# Recognizing the strands and loops of glycine cleavage system H protein

The surface that the binder covers on the glycine cleavage system H protein of Limosilactobacillus is a patch of β-strands and adjoining loops. Aromatic and aliphatic side chains lie there beside acidic ones and accessible backbone groups. The binder is a helical miniprotein of 68 residues.

Target sequence: MRELANPWHQEYQGRVVVLSLTTEAQRILGPVEYWDLPEVGAKVVSNQPLIVVMAKWRYTDLTLPVNGTVVARNPRAVGWAERGATDWILRIECN

Starting binder sequence: GMSMEEAAEKLLKKIRDPEVRAILEEVAELGYEGYSAEEIIEELQKKFPDMSREAEVIVEKVLEEAQQ

Predicted starting complex, target first:
């Protein structure tokens, strides 16, 4: 079974990182059906599996690649399946 | 593997969305009572008729967790 290592594409805009799934992660997961994401304002740490993704080929939790505070969630990614074709998921202001 | 109840409870530790949590609590209860996955879906669709597709997805993912 292929490990879902390093699923995040990271694009920095100053201290804010914009997170999206890598092409490989998208291929392994398939179309995403549901995201459970930390709330805006939540403090996040990279060693905790704070995200749940339910996708066509796989259910899994994910860790974040940075420590910081969630400053935005893509509203099309929060919740159910009609949001599975989004390119960005979270914006995190890094510590 | 684990039971449907145990798998649903494991997912409950991770899920924040109150609607999804309500469904998972029902999955755990029905799994404890010995309902099959298909029976659980039917009961969920009666209790949460506006989340019929979501109930199917959730039960499928509970089954995946139970079978790991």
């Amino acid at each position: 079974m292929r490990e879902l290592a390093n699923p995040w594409h990271q694009e920095y805009q100053g201290r804010v990182v914009v997170l999206s799934l890598t092409t490989e992660a998208q291929r392994i997961l398939g179309p995403v059906e549901y995201w459970d994401l930390p709330e805006v304002g939540a403090k996040v740490v990279s060693n905790q599996p704070l995200i749940v993704v339910m996708a066509k080929w796989r259910y899994t939790d994910l860790t974040l690649p940075v420590n910081g505070t969630v400053v935005a969630r893509n509203p099309r990614a929060v919740g159910w399946a009609e949001r599975g074709a989004t390119d960005w998921i979270l914006r995190i202001e890094c510590n | 593997g684990m039971s449907m109840e145990e798998a649903a409870e494991k997912l409950l530790k991770k899920i924040r969305d109150p609607e999804v949590r309500a469904i998972l609590e029902e999955v755990a209860e029905l799994g404890y009572e010995g309902y099959s996955a298909e029976e659980i879906i039917e009961e969920l669709q009666k209790k949460f008729p506006d989340m019929s597709r979501e109930a199917e997805v959730i039960v499928e993912k509970v089954l995946e967790e139970a079978q790991q």

All structures and effects on binding described here are computed, not measured.

At the start, the binder's first helix sets Leu11 against target Tyr59 and pairs Lys14 with target Asp61. The following loop, Ile15 to Asp17, gathers around target Asp36, while Val20 of helix 2 touches target Tyr34 and Trp80. Helix 4 brings Glu54, Val57 and Ile58 to the same tryptophan, and Lys61 and Glu64 to target Tyr59. Each variant is built from and compared with the working design, the best one so far.

## Helix 4 and the target's aromatic residues

Carrying I58W/E64W, the binder is predicted to bind far worse than the starting design. Binder Ile58 originally rests on target Trp80, and Glu64 hydrogen-bonds to the backbone of target Tyr59. With both replaced by tryptophan, the binder cannot be placed reliably. The large rings may crowd the interface, though neither can be blamed alone.

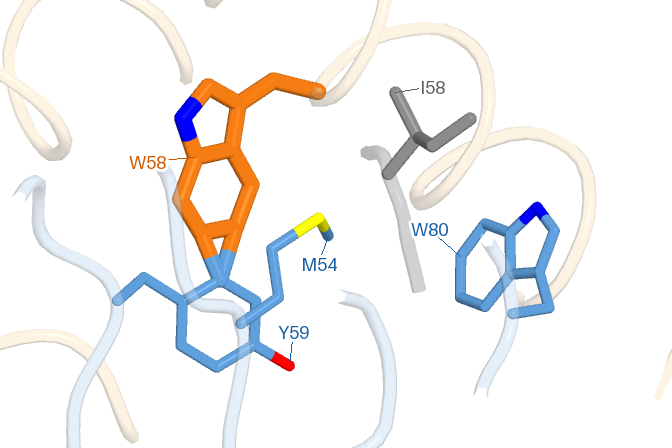
The I58W substitution, with the old side chain in gray, the new one in orange, and target Met54, Tyr59 and Trp80 in blue. In every panel, a dashed line is a polar contact in that particular model; some don't hold up in repeat predictions, and the text doesn't count them.

Computed binding strength for the E54S variant is far lower than for the starting design. Binder Glu54 lies against target Trp80, whereas the serine variant has no dependable bound arrangement. A plausible inference is that this version of the binder relies on the glutamate's methylene groups to help cover the ring.

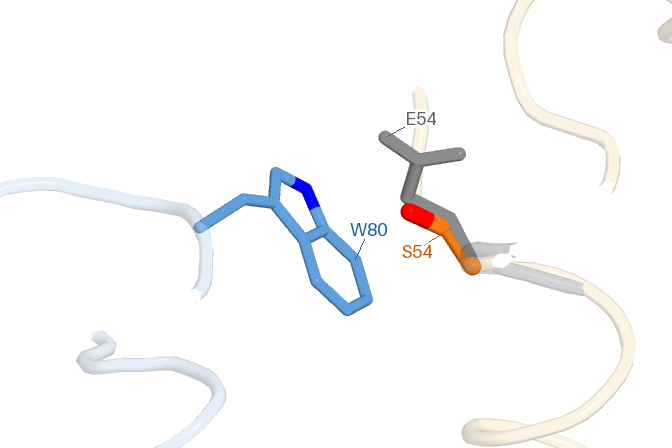
E54S beside target Trp80, with the variant laid onto the earlier design's pose.

## Helix 1 against target Tyr59

Should the binder carry L11M, its affinity for the target is expected to rise, and this variant becomes the working design. Methionine packs against target Tyr59 as leucine does, so the contact changes lie elsewhere. Binder Asp17 gains a hydrogen bond to target Tyr34, binder Ile58 reaches target Met54, and binder Lys61 bonds to the backbone of target Lys56. In exchange, binder Lys14 loses its hydrogen bond to target Tyr59, and binder Ile15 leaves target Asp36. The flexible, unbranched side chain may let the whole interface settle differently.

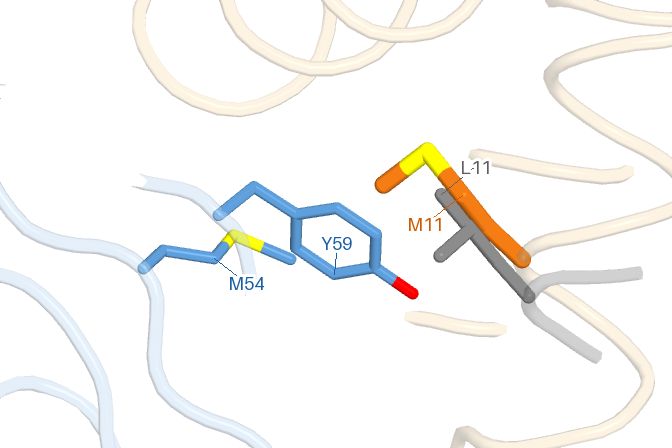
L11M with target Met54 and Tyr59.

## Binder position 54 and target Trp80

With E54D, the binder is modelled as binding far worse than the working design. Aspartate still touches target Trp80, but binder Arg53 loses a salt bridge to target Glu33, and binder Ile58 parts from target Met54. The charge is unchanged, which suggests that drawing the carboxylate closer to the backbone, or aspartate's weaker preference for helices, disturbs the neighbors.

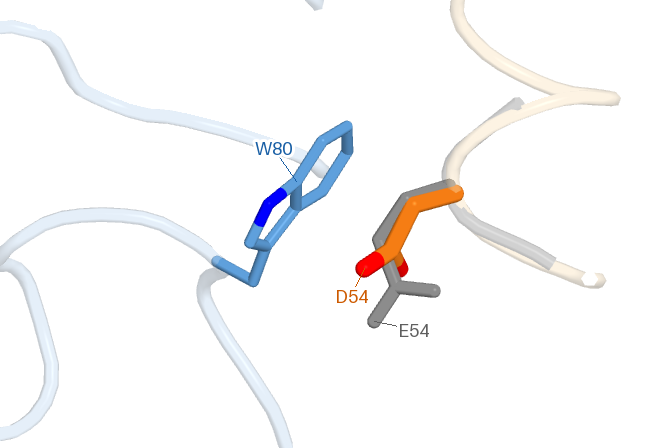
E54D next to target Trp80.

Predicted binding strength for the E54V variant is far below that of the working design. Valine keeps the contact with target Trp80, yet binder Ile58 again leaves target Met54. Binder Asp17 also loses its packing against target Tyr34 and its backbone hydrogen bond to target Asp36. A β-branched residue here may shift the binder enough to loosen the loop.

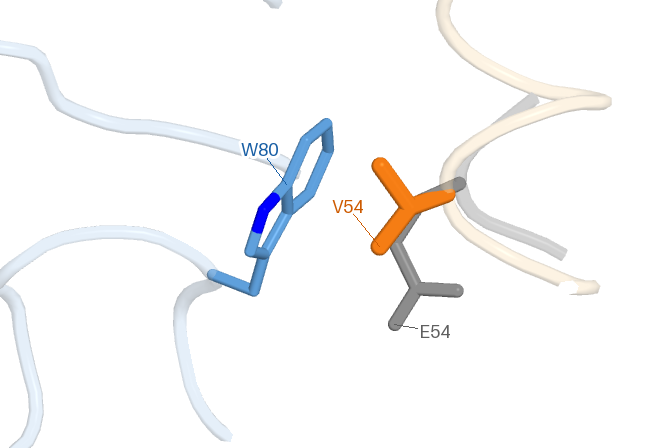
E54V next to target Trp80.

Should the binder carry E54L/E65W, its computed affinity falls steeply. In the working design, Glu54 lies on target Trp80 and Glu65 on target Tyr59. Hydrophobic replacements might seem suited to these aromatic partners, but no trustworthy complex emerges, and the two effects cannot be separated.

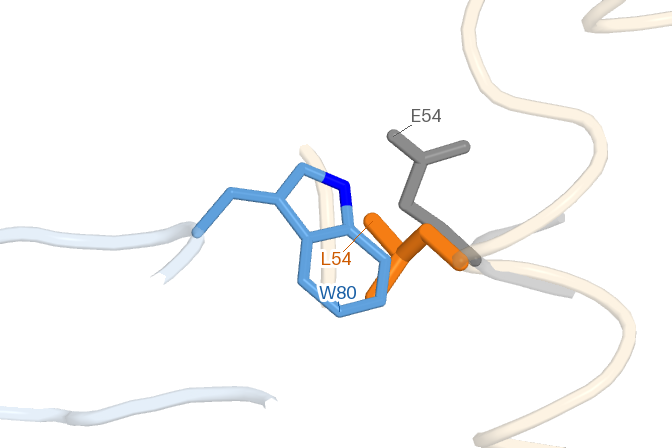
E54L with target Trp80.

Carrying E54Y, the binder is predicted to bind worse than the working design. Tyrosine takes over the contact with target Trp80, and binder Met51 joins it there, while binder Ile58 loses target Met54. Extra packing around the tryptophan apparently does not ensure a better fit overall.

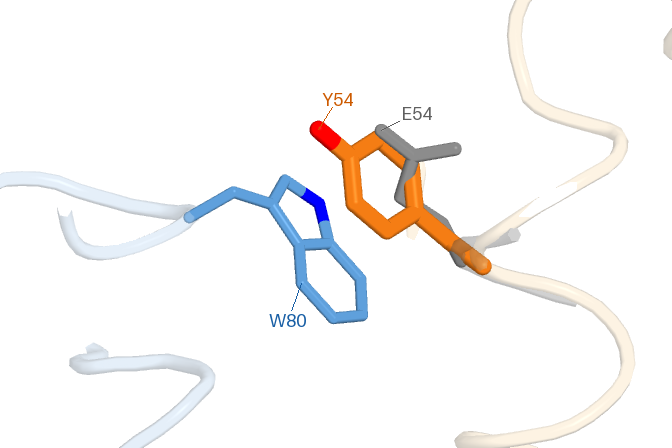
E54Y with target Trp80.

## The loop at target Asp36 and the surrounding helices

Modelled binding strength for the R16K variant is far lower than for the working design. Binder Arg16 packs against target Asp36, forms a salt bridge with it and bonds to it through its own backbone. It also hydrogen-bonds to the backbones of target Asp36 and Leu50. Lysine preserves the charge but yields no credible docking. The likely difference is arginine's flat guanidinium group, which can donate hydrogen bonds across a wider span than a single ammonium group.

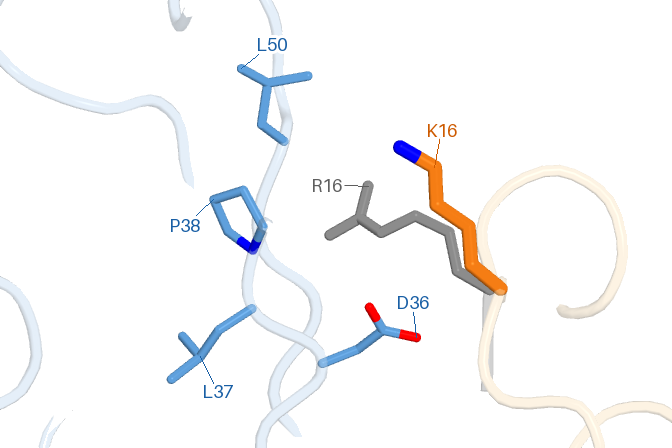
R16K laid onto the earlier design's pose, with target Asp36, Leu37, Pro38 and Leu50.

Should the binder carry E65R, its affinity is expected to drop sharply. Binder Glu65 leans on target Tyr59, and with arginine the binder's position becomes uncertain. That contact alone does not explain the loss, although the charge reversal might upset the electrostatics near binder Lys61, one helical turn away.

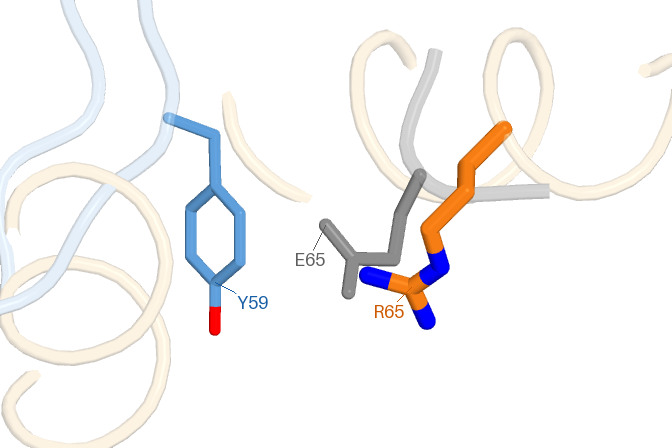
E65R near target Tyr59, with the variant superposed on the earlier design's pose.

With V20W, the binder is predicted to bind far worse than the working design. The compact binder Val20 fits against both target Tyr34 and Trp80, while the tryptophan variant finds no reliable seat. There is probably too little room for an indole beside those two rings.

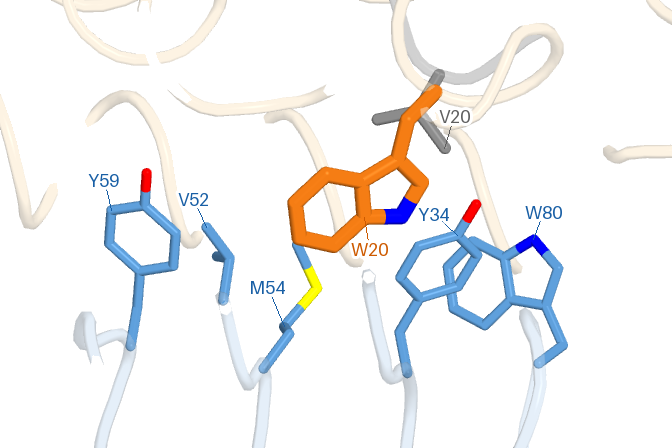
V20W among target Tyr34, Val52, Met54, Tyr59 and Trp80.

Computed binding strength for the R16I/V57S variant is much lower than for the working design, and its bound geometry is unresolved. Isoleucine cannot reproduce the salt bridge from binder Arg16 to target Asp36. Serine offers less nonpolar surface than binder Val57, which touches target Glu33 and Trp80. The R16K result makes the missing arginine a suspect, but either substitution could contribute.

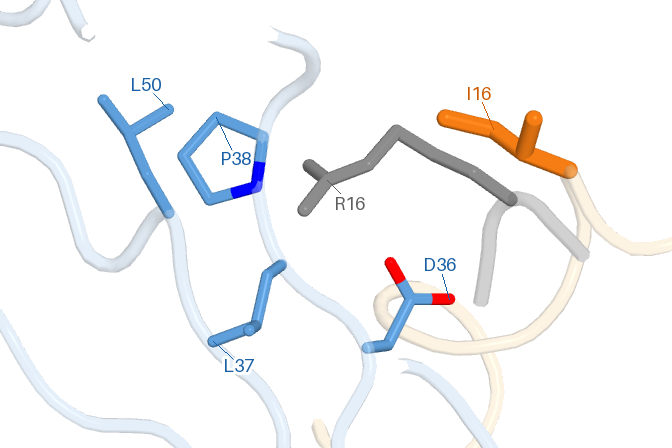
R16I laid onto the earlier design's pose, with target Asp36, Leu37, Pro38 and Leu50.

## Helix 4 beside the contact face

Should the binder carry A55V, its predicted affinity rises, and the working design now holds L11M/A55V. Neither alanine nor valine at binder position 55 makes a persistent contact with the target, so contacts do not account for the gain. The larger side chain might improve the binder's internal packing and steady helix 4.

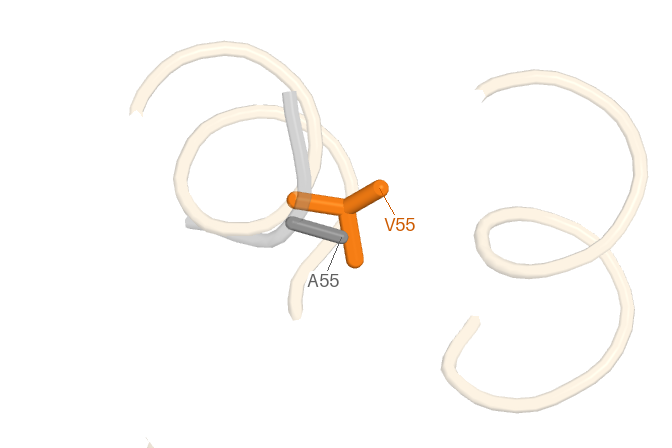
A55V in the binder, with no target residue near enough to be drawn.

## The loop and helix 4 around target Tyr34 and Trp80

Carrying M11L/I15F, the binder is modelled as binding far worse than the working design. Binder residue 11 stays on target Tyr59. Where binder Ile15 touches only target Val52, phenylalanine also reaches Tyr34, Met54 and Tyr59, and binder Lys14 and Glu65 gain contacts with that last tyrosine. However, binder Arg16 loses its backbone hydrogen bond to target Asp36. The ring may win its packing by displacing the loop, although the variant also undoes the favorable L11M.

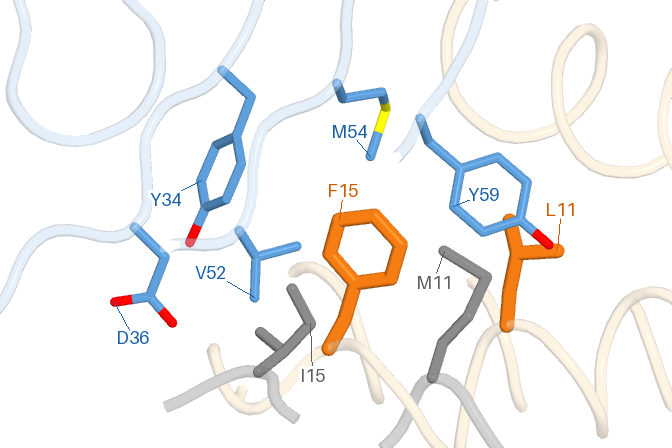
I15F and M11L with target Tyr34, Asp36, Val52, Met54 and Tyr59.

Predicted binding strength for the D17N/E54R variant is higher than for the working design, and both substitutions are carried forward. Binder Asp17 hydrogen-bonds to target Tyr34, whereas asparagine packs against that residue and bonds through its backbone to target Asp36. Binder Ile15 regains contact with Asp36, and Arg54 lies on target Trp80 as glutamate does. Removing a negative charge near the target's aspartate may ease repulsion, and arginine is generally a good partner for an indole, but the credit cannot be divided.

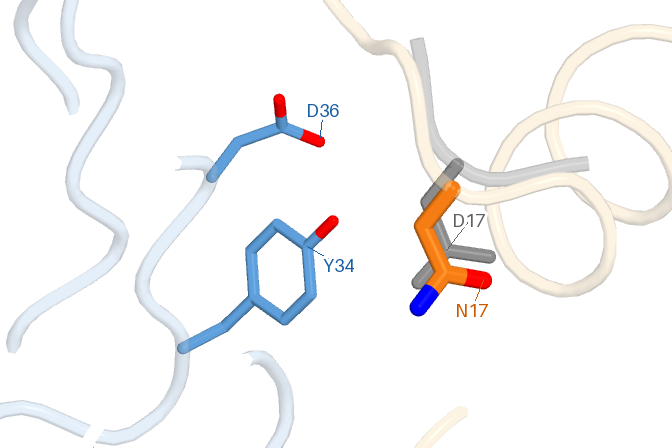
D17N with target Tyr34 and Asp36.

Should the binder carry R54Y, its affinity is expected to fall. Both side chains pack against target Trp80, and binder Arg16 even gains a hydrogen bond to the backbone of target Asp36. The contacts leave the decline unexplained, but tyrosine now trails both glutamate and arginine at this position.

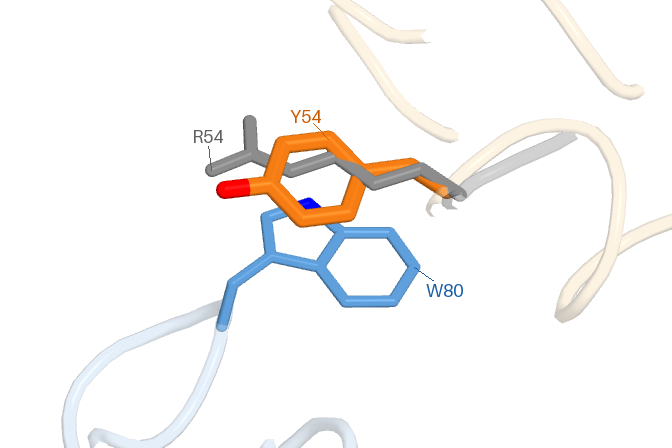
R54Y beside target Trp80.

Carrying R54S, the binder is predicted to bind about as well as the working design, which keeps Arg54. Serine maintains the contact with target Trp80, so a long or positive side chain appears unnecessary in this setting. The contrast with E54S suggests that the intervening substitutions, L11M, A55V and D17N, leave the binder less dependent on residue 54.

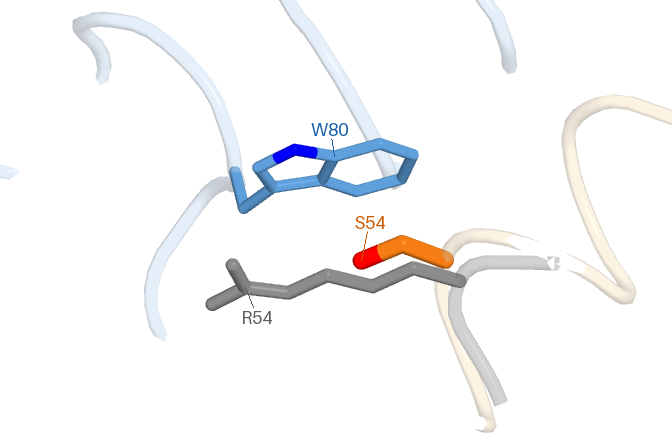
R54S beside target Trp80.

Computed binding strength for the N17D/V27I variant is lower than for the working design. Binder Asp17 keeps the backbone hydrogen bond to target Asp36 and trades packing against target Tyr34 for a hydrogen bond, while binder Ile15 loses touch with Asp36. Binder position 27, in helix 2, has no lasting target contact with either side chain. Renewed repulsion between the aspartates would fit this result, though an internal effect of V27I cannot be excluded.

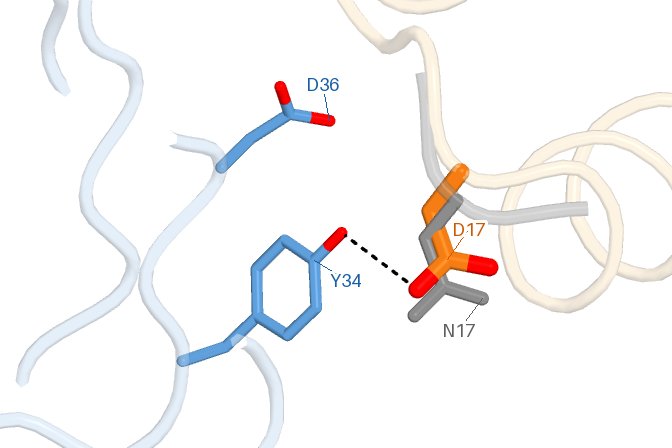
N17D with target Tyr34 and Asp36.

## The interface as a whole

The best design overall carries L11M/D17N/E54R/A55V. It is predicted to bind far better than the starting design, and its interface is modelled with confidence.

Final binder sequence: GMSMEEAAEKMLKKIRNPEVRAILEEVAELGYEGYSAEEIIEELQKKFPDMSRRVEVIVEKVLEEAQQ

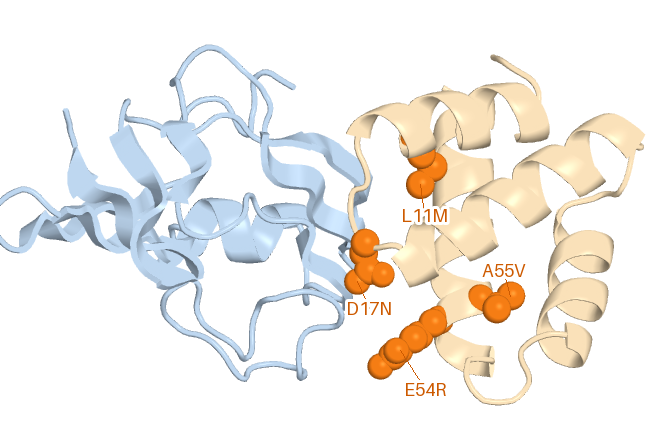
The whole final complex, with the target in pale blue, the binder in pale orange and the side chains that differ from the start as orange spheres.

The predictions favor a binder whose loop is fastened to target Asp36. Binder position 16 calls for arginine, which combines a salt bridge with hydrogen bonding to the target backbone, and lysine is no substitute. Isoleucine at 15 and neutral asparagine at 17 are favored beside it, although the evidence for both comes from paired substitutions.

Around target Tyr34 and Trp80, the favored binder keeps compact aliphatic residues at Val20, Val57 and Ile58. At binder position 54, arginine or serine serves in the final setting and tyrosine does less well, while serine, aspartate and valine all fare badly in earlier settings. Methionine is preferred to leucine at binder position 11, facing target Tyr59, and valine to alanine at 55, outside the contact surface. Binder Lys61 and Glu65 also cover Tyr59, and the untested Lys14 and Arg53 form salt bridges with target Asp61 and Glu33, respectively.

The predictions argue against reversing the charge of binder Glu65 and against adding aromatic bulk to the contact face. Although this target surface is rich in rings, every variant that brings it a new one, alone or with another substitution, is predicted to bind less well.